The target is an HTH cro/C1-type domain-containing protein from Pseudomonadota: MNFILLDDTDVSQAYATYLRELRQRAKLSRAALAERSCVPAATIKKFELTGQISFRQLLLLWQTLDSLDRLYQLTQSNNARITTPSSIDEVLKDEF

The starting binder is an antibody Fv: VH: QITLKESGPTLVKPTQTLTLTCTFSGFSLSKSSTDVSWIRQPPGKALEWLASIYAFDRKYYNPSLKSRLTVTKDTSKNQVVLTMTNMDPVDTATYYCARMTRQDFGYWGQGTLVTVSS VL: DIQMTQSPSSLSTSVGDRVTITCRASQDISDDVAWYQQKPGKAPKLLIYDATNLHSGVASRFSGSGSGTDFTFTISSLQPEDVATYFCQQEDLNPYTFGQGTKLEIK

The site is largely helical and rich in basic residues. VL D31, D32 and D50 form salt bridges with target K45, and VL D32 also pairs with target R30. CDR-L3 lies along the target from R23 to R30, while VH contacts target A14, T17, R20, E21, R30 and L49.

Numbering is sequential along each chain; binder residues are marked VH or VL, and unmarked residues are the target's. All structures and outcomes here are predicted, not measured. Each step modifies the reference, the best design so far.

## Step 1: VH 58

R to E at VH position 58 scores level with the reference and is not kept. This CDR-H2 arginine touches T17 and forms a salt bridge with E21. Glutamate puts a like charge beside E21, and VL Y96 loses its hydrogen bond to R20, so these interactions appear dispensable.

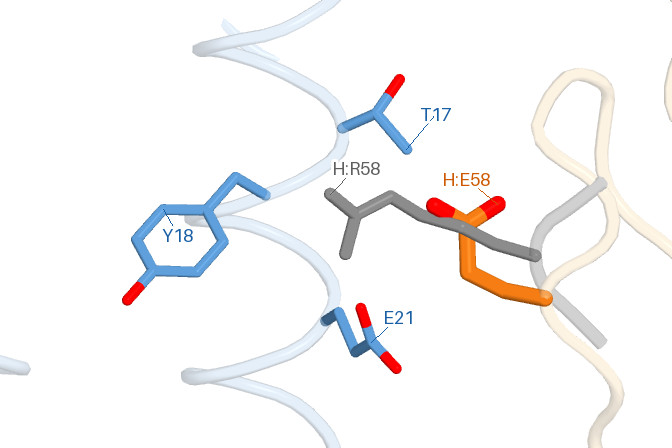
R to E at VH position 58 near T17, Y18 and E21, with the old side chain gray, the new orange and target residues blue. Here and below, any dashes link polar atoms that lie close in one sampled model; the text goes by what most predictions agree on, which may be fewer bonds.

## Step 2: VL 92

D to N at VL position 92 is predicted to be severely damaging. The CDR-L3 aspartate pairs with R23, hydrogen-bonds to the R30 backbone, and uses its own backbone to hold R23 and Q24. Asparagine removes the charge, but the complex cannot be placed reliably, leaving the cause uncertain.

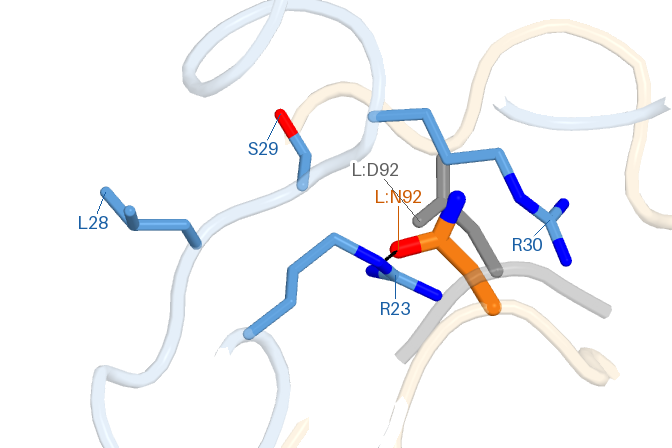
D to N at VL position 92, with R23, S29 and R30.

## Step 3: VL 93

L to M at VL position 93 underperforms in silico. Leucine rests against Q24, K27 and L28. Methionine trades Q24 for S29, and VL D92 loses its backbone hydrogen bond to Q24. The looser hold on Q24 may be the cost.

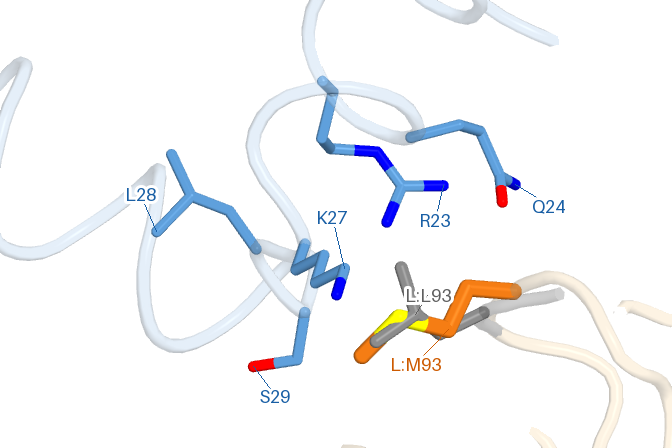
L to M at VL position 93, with Q24, K27, L28 and S29.

## Step 4: VH 56, VL 32 and VL 94

Together, F to L at VH position 56, D to W at VL position 32 and N to F at VL position 94 score far below the reference. The original residues contact A14, the R30/K45 pair and Q24, respectively. No dependable pose emerges. Losing two salt bridges is a plausible cause, but no substitution is isolated.

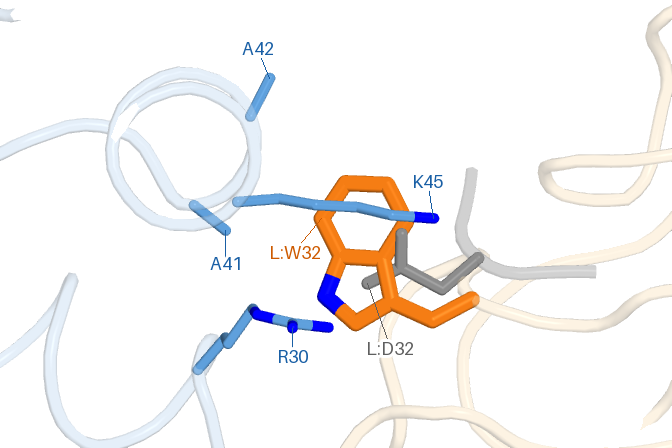
D to W at VL position 32, with R30, A41 and K45.

## Step 5: VL 91

E to W at VL position 91 scores below the reference. Glutamate only grazes R30, and the variant's placement is uncertain. A bulky, uncharged ring may be a poor neighbor for this basic patch.

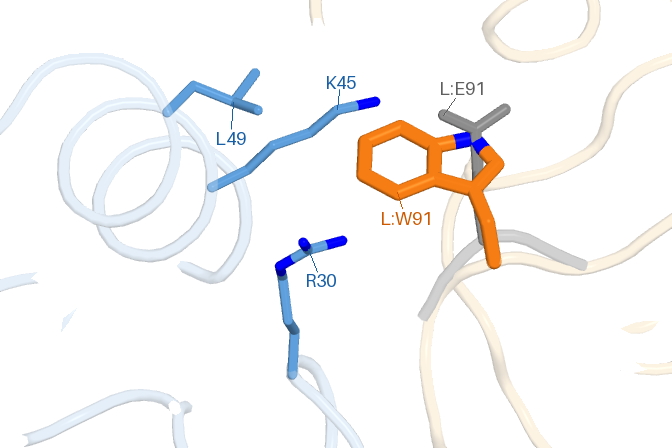
E to W at VL position 91, with R30, K45 and L49.

## Step 6: VL 50

D to Y at VL position 50 underperforms badly in silico. The CDR-L2 aspartate makes a salt bridge with K45 that tyrosine cannot supply, and no convincing complex is found.

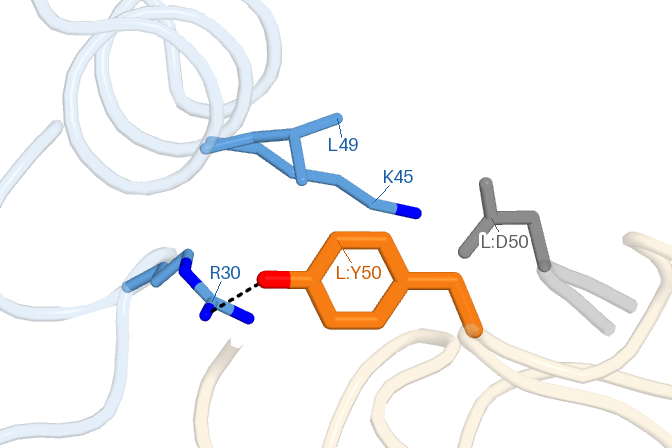
D to Y at VL position 50, with R30, K45 and L49.

## Step 7: VL 50

D to W at VL position 50 is predicted to be highly damaging. Again K45 loses a partner and the pose is unreliable. Both aromatics remove charge and add bulk, so either could be responsible.

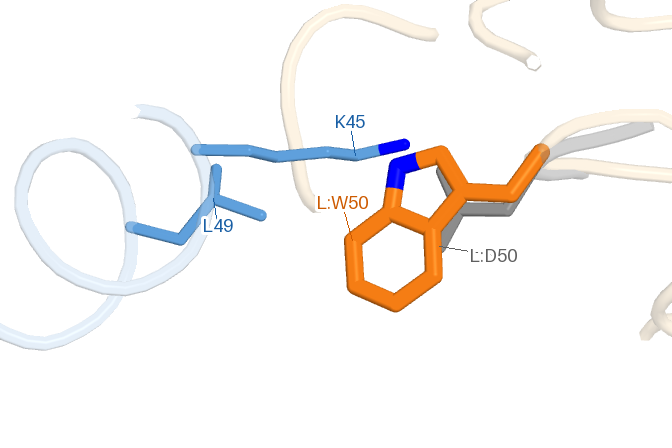
D to W at VL position 50, overlaid on the reference pose beside K45 and L49.

## Step 8: VL 32

With D to E at VL position 32, the design scores far below the reference. Aspartate bridges R30 and K45; glutamate retains the charge yet yields no trustworthy pose. One extra methylene apparently matters, suggesting that the carboxylate needs precise placement.

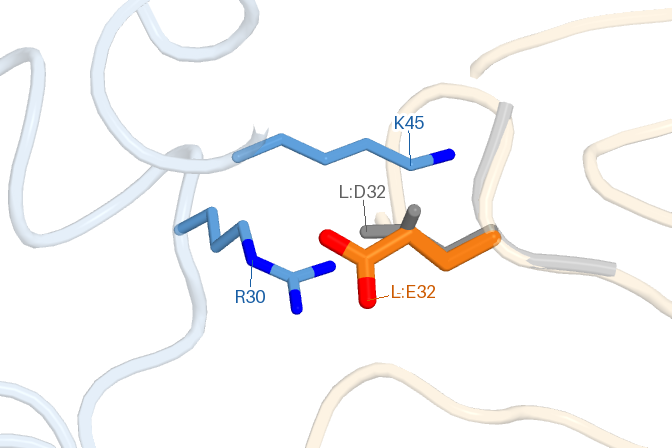
D to E at VL position 32, overlaid on the reference pose beside R30 and K45.

## Step 9: VL 30, 92 and 94

Three VL substitutions, S to A at position 30, D to S at position 92 and N to T at position 94, are jointly predicted to be advantageous and give the new reference. VL A30, like the serine, only brushes A31 and A41. VL S92 gives up the R23 salt bridge but preserves the hydrogen bonds to R23, Q24 and R30, so charge loss alone probably does not explain step 2. VL T94 keeps the existing Q24 contacts and adds a hydrogen bond there. That may help, though the credit cannot be divided.

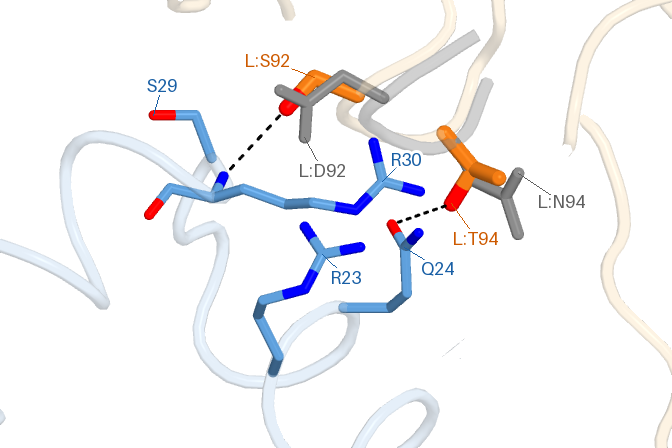
D to S at VL position 92 and N to T at VL position 94, with R23, Q24 and R30.

## Step 10: VH 60

Y to Q at VH position 60 greatly underperforms in silico. In the current reference, tyrosine lies against E21 and Q24, whereas glutamine scarcely reaches Q24. VH F56 also loses contact with T17, and VL S92 its backbone bond to Q24, suggesting that the ring helps seat both chains.

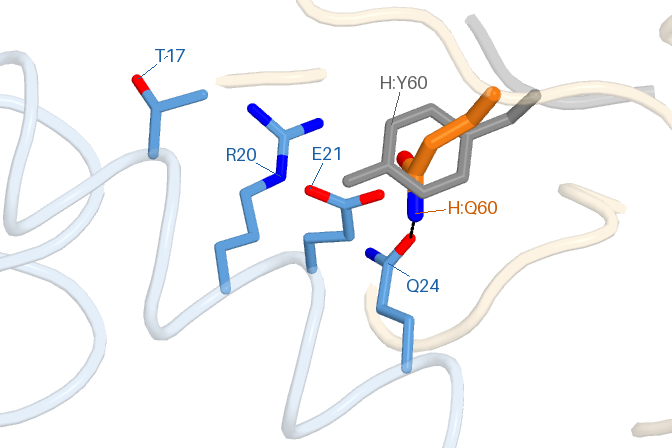
Y to Q at VH position 60, with T17, E21 and Q24.

## Step 11: VL 91

E to D at VL position 91 outperforms the reference in silico and is carried forward. Where glutamate hardly meets R30, aspartate forms salt bridges with R30 and K45, plus a backbone hydrogen bond to R30. The shorter acid seems to fit well enough to outweigh the loss of the bridge from VL D31 to K45.

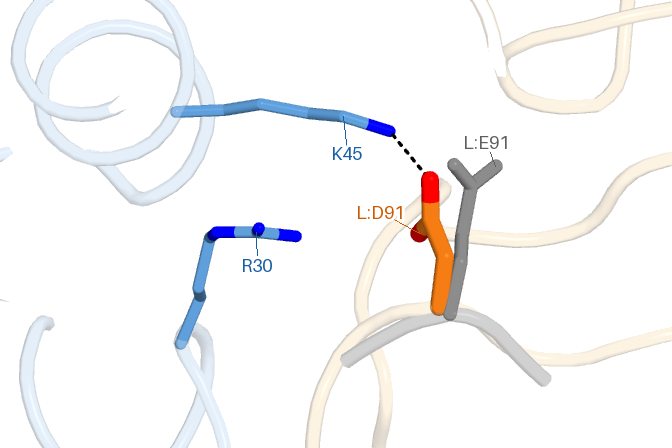
E to D at VL position 91, with R30 and K45.

## Step 12: VH 58

R to E at VH position 58 now scores above the reference and is kept. Glutamate retains packing against T17 and E21 and, although it swaps attraction to E21 for a like charge, gains a salt bridge with R20. VH Y54 loses its hydrogen bond to R20, and VL D32 some packing against R30. The new bridge, absent in step 1, may explain why the same substitution fares differently in this background.

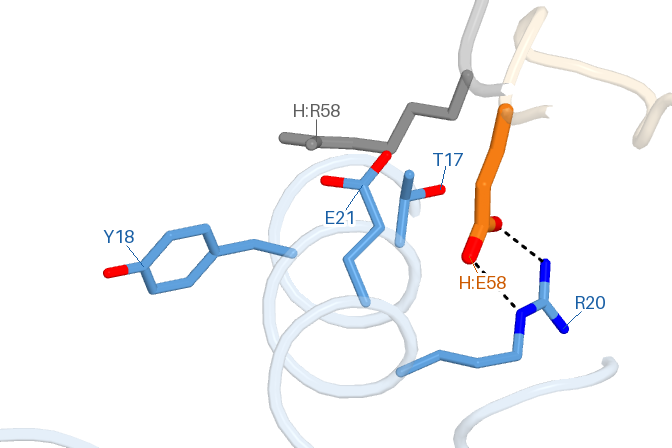
R to E at VH position 58, with T17, R20 and E21.

## Step 13: VL 92

S to P at VL position 92 is predicted to be very damaging. Serine hydrogen-bonds to R23, Q24 and R30, partly through its backbone. Proline, which gives no reliable pose, lacks both hydroxyl and amide hydrogen and may distort the loop.

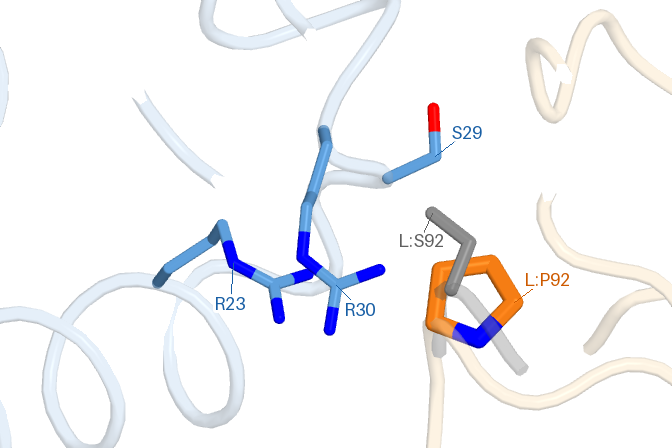
S to P at VL position 92, with R23, S29 and R30.

## Step 14: VH 60, VL 32 and VL 91

Combining Y to T at VH position 60, D to Q at VL position 32 and D to Y at VL position 91 scores far below the reference. The ring against Q24 disappears along with both acids bridging R30 and K45, and the docking becomes uncertain. Any of these losses could contribute.

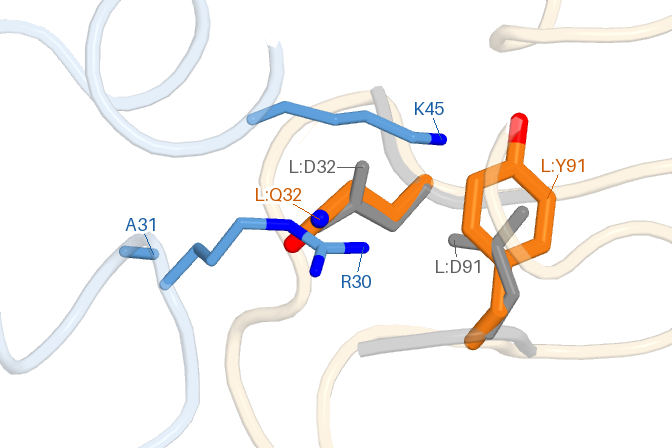
D to Q at VL position 32 and D to Y at VL position 91, overlaid on the reference pose beside R30 and K45.

## Step 15: VH 56, VL 29 and VL 93

F to R at VH position 56, I to L at VL position 29 and L to I at VL position 93 are predicted to be tolerated together, without gain, so the reference stands. VH R56 keeps the Q13 contact and adds A14, while VL L29 remains at the fringe of A31. VL I93 trades Q24 for S29 as methionine did, but the neighboring backbone bond to Q24 survives, perhaps explaining the difference.

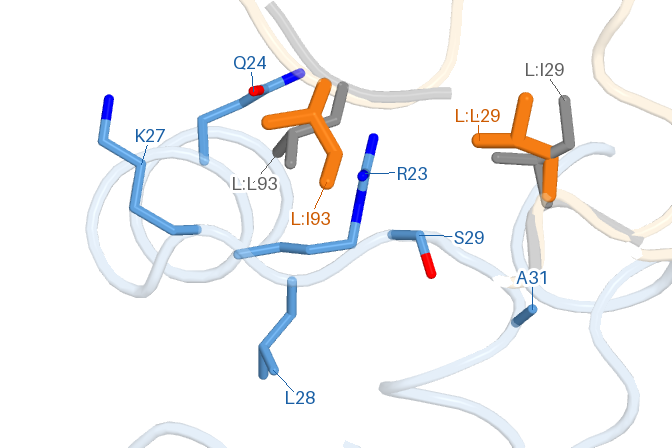
L to I at VL position 93 and I to L at VL position 29, with Q24, K27, L28, S29 and A31.

## Step 16: VH 58

E to S at VH position 58 scores on a par with the reference and is not adopted. Serine forfeits the R20 bridge but replaces the like charge beside E21 with a hydrogen bond, plausibly an even trade.

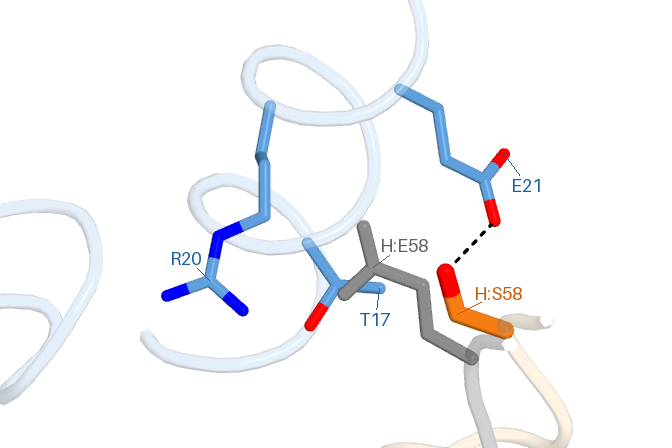
E to S at VH position 58, with T17, R20 and E21.

## Step 17: VL 93

L to H at VL position 93 underperforms sharply in silico. Leucine's packing against Q24, K27 and L28 gives way to an unresolved pose. A rigid, polar ring probably suits this surface less than a branched aliphatic side chain.

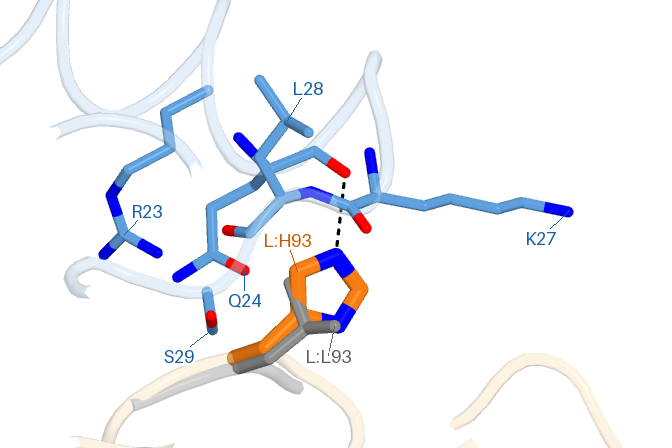
L to H at VL position 93, with Q24, K27 and L28.

## What the target wants

The best design overall comes from step 12: VH: QITLKESGPTLVKPTQTLTLTCTFSGFSLSKSSTDVSWIRQPPGKALEWLASIYAFDEKYYNPSLKSRLTVTKDTSKNQVVLTMTNMDPVDTATYYCARMTRQDFGYWGQGTLVTVSS VL: DIQMTQSPSSLSTSVGDRVTITCRASQDIADDVAWYQQKPGKAPKLLIYDATNLHSGVASRFSGSGSGTDFTFTISSLQPEDVATYFCQQDSLTPYTFGQGTKLEIK

It scores far above the start, with a confidently predicted interface, and its new residues are VH E58 and VL A30, D91, S92 and T94.

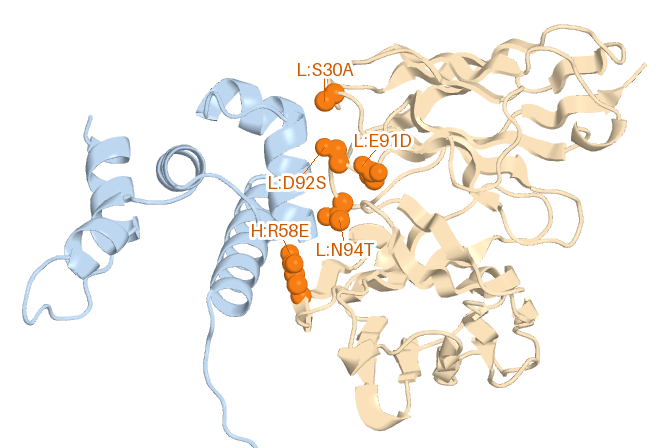
The final complex, with the target pale blue, the binder pale orange and side chains that differ from the start as orange spheres.

The predictions favor short acids around R30 and K45: aspartate at VL positions 32, 50 and 91. Along the target's R23 to R30 stretch, they favor serine at VL 92 and threonine at VL 94, tested only in combination, flanking a branched aliphatic residue at VL 93. Tyrosine is preferred at VH 60, whereas VH 58 is more permissive, with glutamate and serine comparable in the final background.

They disfavor aromatics in the acidic cluster, the longer glutamate at VL 32 or 91, asparagine or proline at VL 92, methionine or histidine at VL 93, and glutamine at VH 60.